The target is thioredoxin from Prevotellaceae.

Target sequence: MMNAKEINHKEFEKLVGAGSLKDFTFAGSKPAIVDFYAPWCSYCTALAPIFEELAGKYGQVADFYKADIEASPELESKFNIRTIPTLLFAQAGAEPVLMLGTMNRQQLEEKIKEIFKL

Starting binder sequence: NLSKGERERLEEIKRRYKHLVFKFGPELAVAVQNEASEEEIEELFKEYGKRLKEEFPITEREFENLMKDTRELLPDLKEYFKRERAEREEKNQ

Nothing here is measured in a lab: every structure is modelled, and every effect is judged from the predicted interface.

The first trial makes the binder substitutions K18L and A29I, after which the binder is predicted to lose affinity relative to the starting design, which remains the baseline. In helix 1, K18 forms salt bridges with target E70 and E76, while A29 only grazes target L100 and T102. Leucine cannot pair with those acids, which may matter, but the variant has no reliable pose to examine.

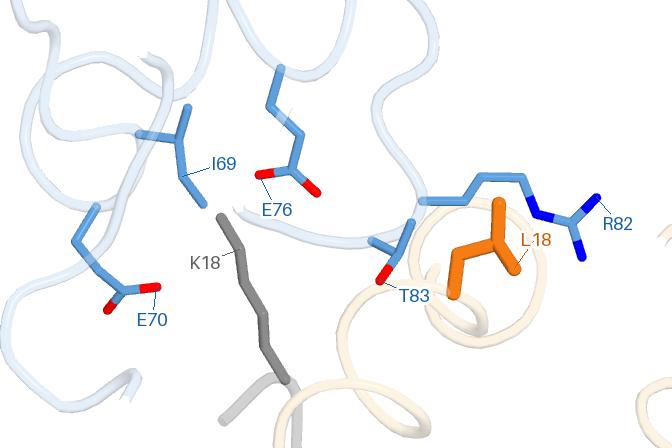
K18L overlaid on the earlier pose near target E70 and E76, with the old side chain gray, the new one orange and target residues blue. Throughout, dashed lines are the polar contacts of just the one model drawn; a bond that most other predictions lack is treated as absent in the text.

Next, E72A and L73V in helix 3 seem to diminish predicted affinity. E72 lies at the fringe of target R82, and L73 packs against it. Shortening both could leave that arginine less supported, although the modelled placement is too uncertain to tell.

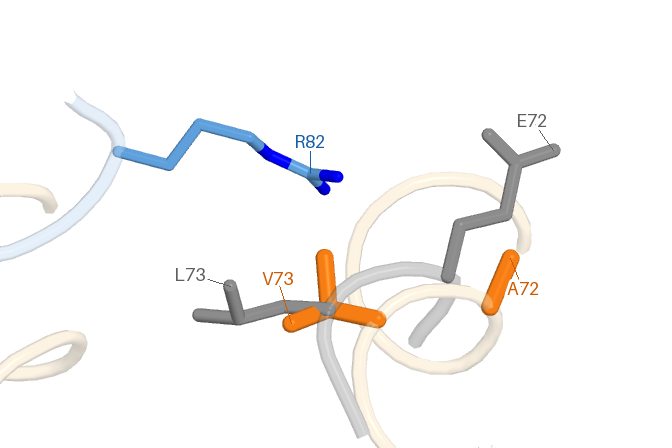
E72A and L73V overlaid on the earlier pose beside target R82.

For A29G with E84F, computed binding is lower. Glycine tends to destabilize a helix, and phenylalanine removes a negative charge that sits loosely beside target K111. Either could contribute, and again no dependable pose emerges.

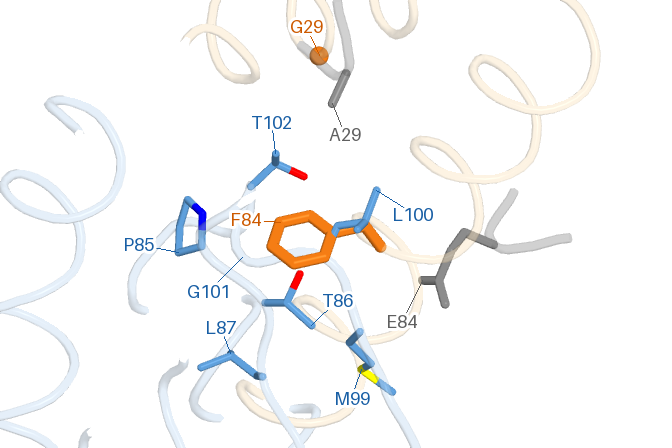
A29G and E84F overlaid on the earlier pose, with target M99, L100 and T102.

In the presence of P26S, predicted binding appears greatly enhanced. P26 packs against target Y43 and I84. Serine keeps the Y43 contact and hydrogen-bonds to the backbone of I84, which proline's side chain cannot do. That bond, perhaps with a more relaxed helix 1, plausibly explains the gain. Binder F22 also reaches target T83, and the salt bridge to target R82 passes from binder D76 to D69. This variant becomes the baseline.

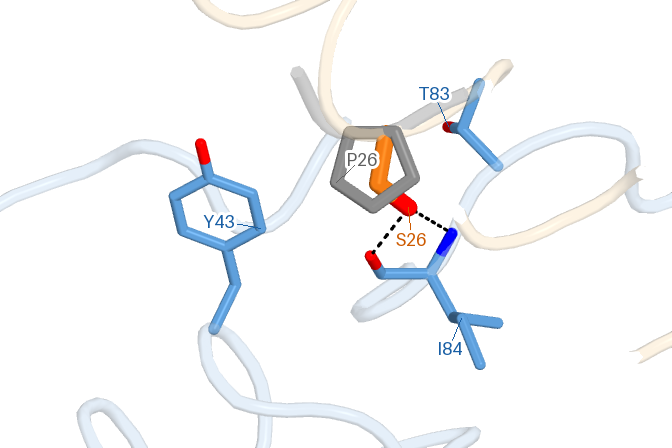
P26S with target Y43, T83 and I84.

After Y80V and F81W, the binder is expected to show a large loss in affinity. In the baseline, both helix 3 rings rest on target L100, and Y80 also packs against M99 and hydrogen-bonds to the L100 backbone. Valine cannot make that side-chain bond and tryptophan may crowd the site, but the variant cannot be placed with confidence.

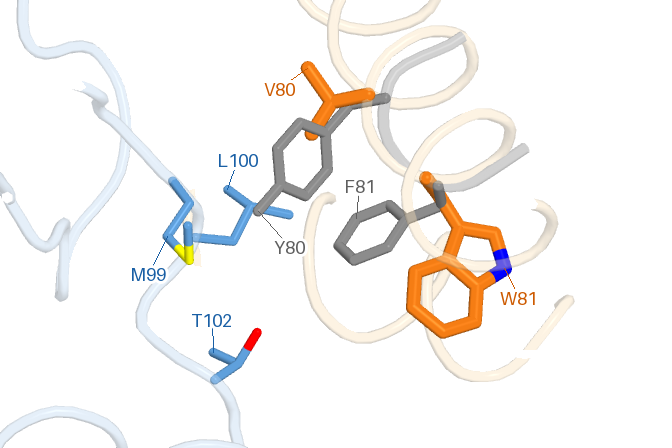
Y80V and F81W with target M99, L100 and T102.

H19R together with E27D seems to enhance predicted affinity. Arginine preserves the histidine's packing on target W40 and adds a salt bridge to target E70. The shorter D27 hydrogen-bonds to target Y43, which E27 hardly reaches, and binder A29 now packs against target T83. Either substitution could be responsible, and both join the baseline.

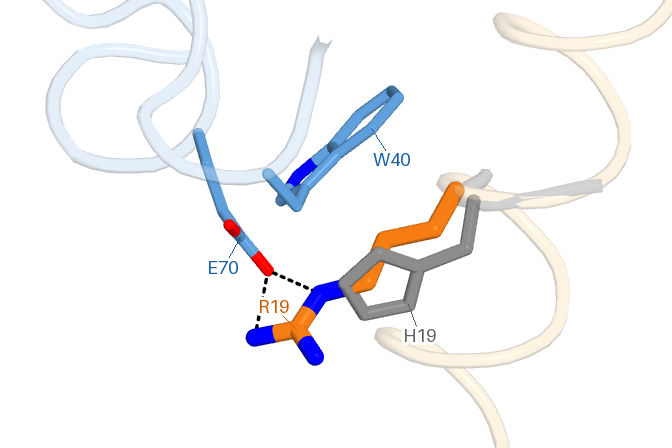
H19R with target W40 and E70.

For L77I with F81L, modelled binding is much lower. L77 only brushes target L100, and isoleucine makes no lasting contact. L81 still packs on L100, but binder A29 moves from target T83 to L100, V30 gains target T102, and E87 loses its salt bridge with target K111. This suggests that the helices settle differently around the altered side chains.

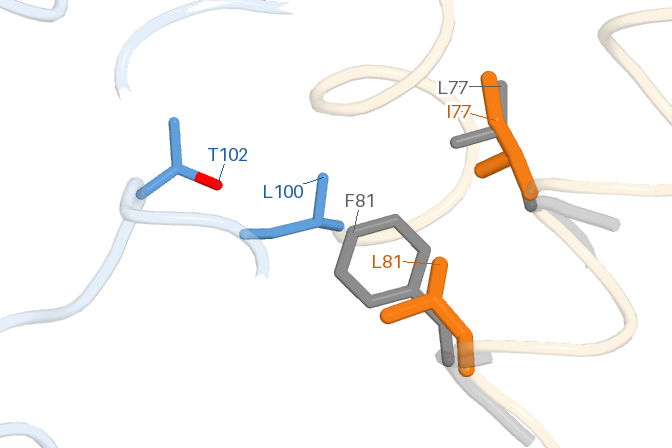
L77I and F81L with target L100 and T102.

In the presence of D69E and R88E, predicted binding appears unaffected, and the baseline stays. Position 69 remains marginal to target R82. R88 scarcely meets target Q107, while E88 lies near the like-charged target E110. Any repulsion seems tolerable at this edge, as does the loss of binder A29's contact with target T83.

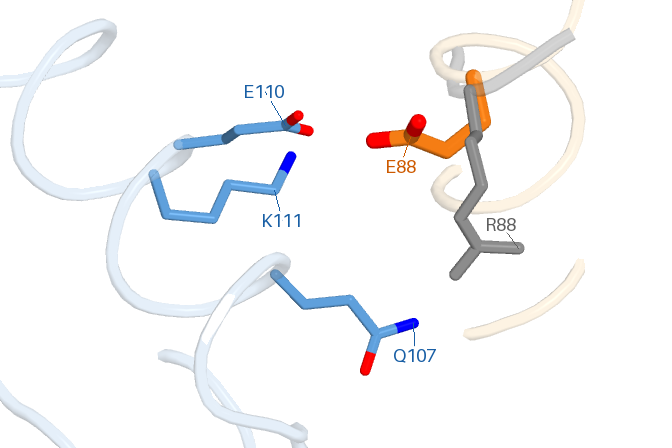
R88E with target Q107, E110 and K111.

After K18H and Y80F, the binder is predicted to lose affinity relative to the baseline. Histidine trades the lysine's salt bridge with target E76 for a hydrogen bond and packing. Phenylalanine still covers target M99 and L100 but lacks the hydroxyl that bonds to the L100 backbone. Both changes give up a polar interaction, so the cost cannot be assigned to one.

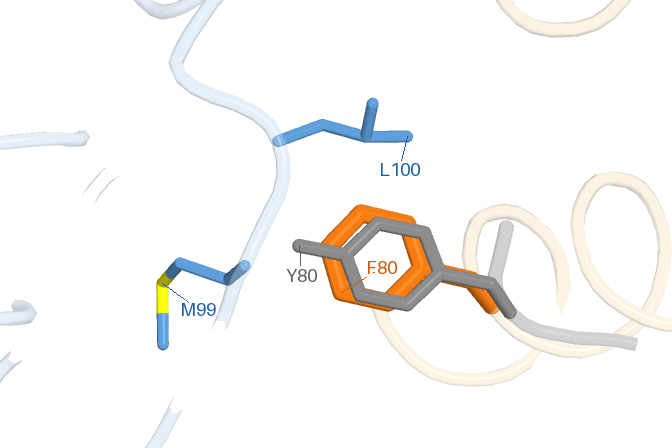
Y80F with target M99 and L100.

S26W with Y80L seems to diminish predicted affinity sharply. Tryptophan spreads over target Y43, I84, P85, G101 and T102 and makes a backbone hydrogen bond with T83, but the serine's bond to I84 is gone. L80 has no stable target contact. Binder R19 also loses its salt bridge to target E70, and V30 leaves target Y43. Broader contact at one position evidently need not improve the whole interface.

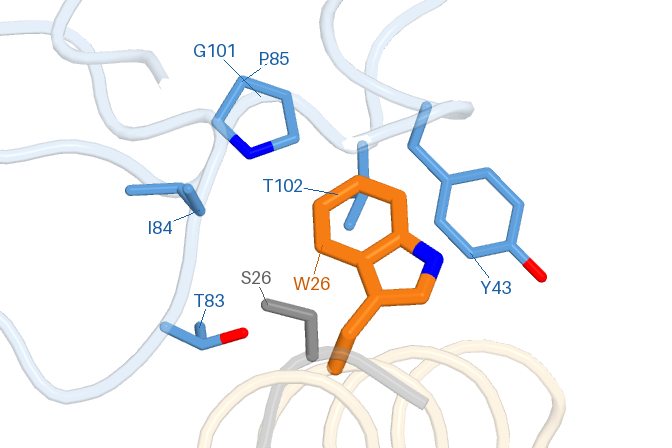
S26W with target Y43, T83, I84, P85 and T102.

For R19H with S26D, computed binding is steady, and the baseline is retained. H19 keeps target W40 but gives up the E70 salt bridge. Aspartate, small and polar like serine, preserves the hydrogen bond to the target I84 backbone and packs against Y43, T83 and I84. The two substitutions may each be neutral, or they may offset one another.

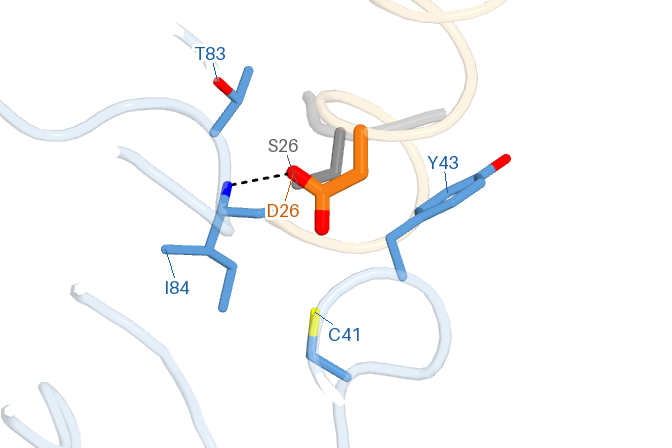
S26D with target Y43, T83 and I84.

In the presence of R15Y and F81L, predicted binding appears diminished. Y15 packs against target E70, which R15 hardly touches, and binder R19 loses its salt bridge to that residue, possibly through competition. L81 keeps target L100, while binder A29 and V30 gain target L100 and T102, just as in the earlier F81L trial. The recurrence suggests that the smaller side chain shifts the fit, though F81L is not tested alone.

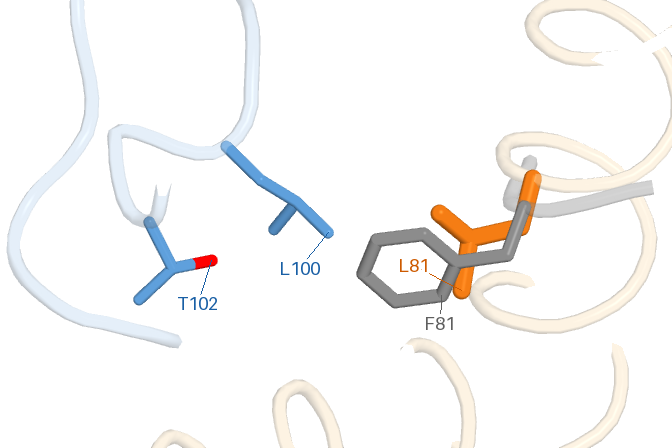
F81L with target L100 and T102.

After K18Y and S26M, the binder is expected to show a large loss in affinity. Tyrosine removes the charge that pairs with target E76, and methionine lacks the hydroxyl that bonds to the target I84 backbone. These are reasonable suspects, but the model finds no convincing pose.

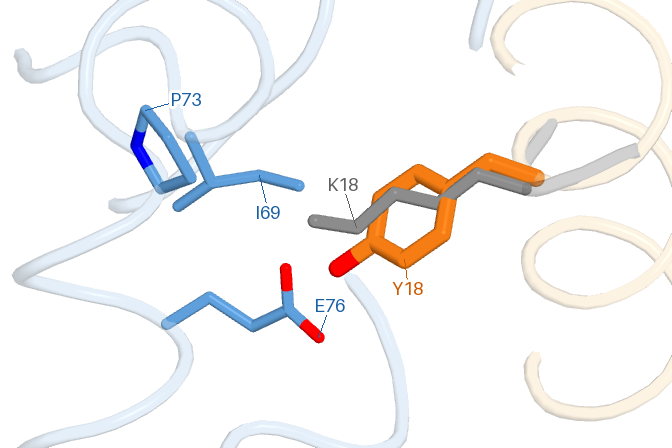
K18Y overlaid on the earlier pose near target I69, P73 and E76.

K23F alone seems to diminish predicted affinity. The baseline lysine only skims target W40, whereas phenylalanine packs against it. Binder A29 loses target T83, but that also happens in trials with unchanged outcomes, so the contacts do not explain the decline.

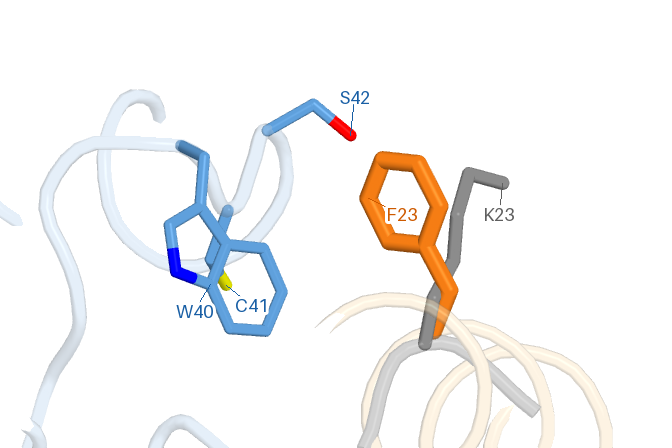
K23F with target W40, C41 and S42.

For R88T, modelled binding is steady, and the baseline stands. The arginine's faint contact with target Q107 gives way to no consistent contact. Together with the R88E trial, this suggests that position 88 contributes little.

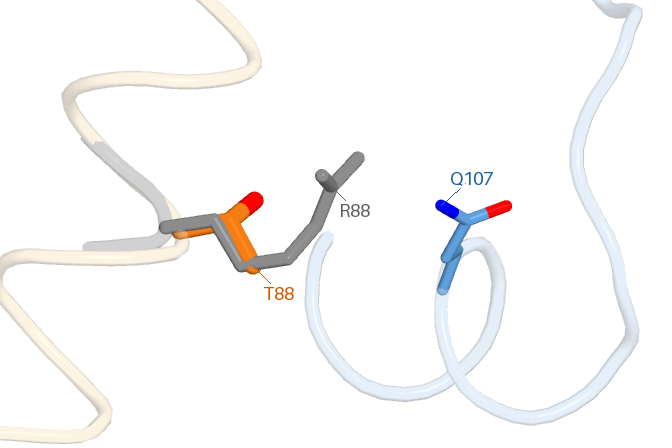
R88T with target Q107.

In the presence of G25R and A29M, predicted binding appears enhanced. G25 only borders target R82 and T83, while arginine packs against R82 despite their shared charge. Methionine extends the alanine's contact with target T83 to L100 and T102. Better filling of this space and replacing a helical glycine could both help, though their effects are not separated. Both substitutions are kept.

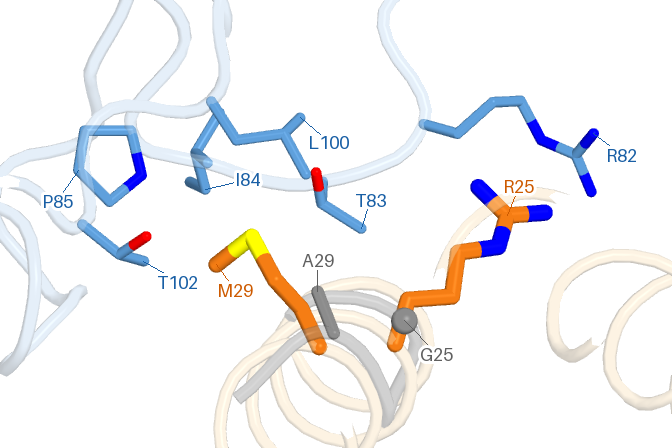
G25R and A29M with target R82, T83, L100 and T102.

This variant is the best overall. It carries H19R, G25R, P26S, E27D and A29M, has a confidently modelled interface, and is predicted to bind far better than the starting design.

Final binder sequence: NLSKGERERLEEIKRRYKRLVFKFRSDLMVAVQNEASEEEIEELFKEYGKRLKEEFPITEREFENLMKDTRELLPDLKEYFKRERAEREEKNQ

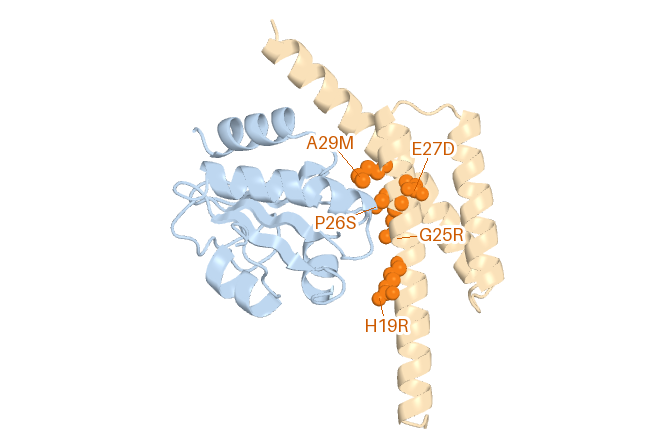
The final complex, with the target pale blue, the binder pale orange and the side chains that differ from the start as orange spheres.

Against this target, the predictions favor a small polar side chain at binder position 26 that hydrogen-bonds to the target I84 backbone, and serine here is the only gain traced to a single substitution. Along the same helix, they favor an aromatic F22 lying among target W40, I69 and residues 81 to 84, positive K18 and R19 facing target E76 and E70, and D27 bonding to target Y43. R25 and M29, favored as a pair, pack against target R82 and against T83, L100 and T102, respectively. Q33 hydrogen-bonds to target T102, although neither it nor F22 is varied.

On helix 3, the favored designs keep L73 against target R82 and the aromatic Y80 and F81 on target L100, with the tyrosine hydroxyl bonded to the backbone. E84 and E87 pair with target K111, and K91 with target E114, while positions 69 and 88 appear tolerant.

The predictions argue against phenylalanine at position 23. With less certainty, because these changes come in pairs, they also disfavor large hydrophobic residues at 26, removing the charge at 18, and replacing Y80 or F81.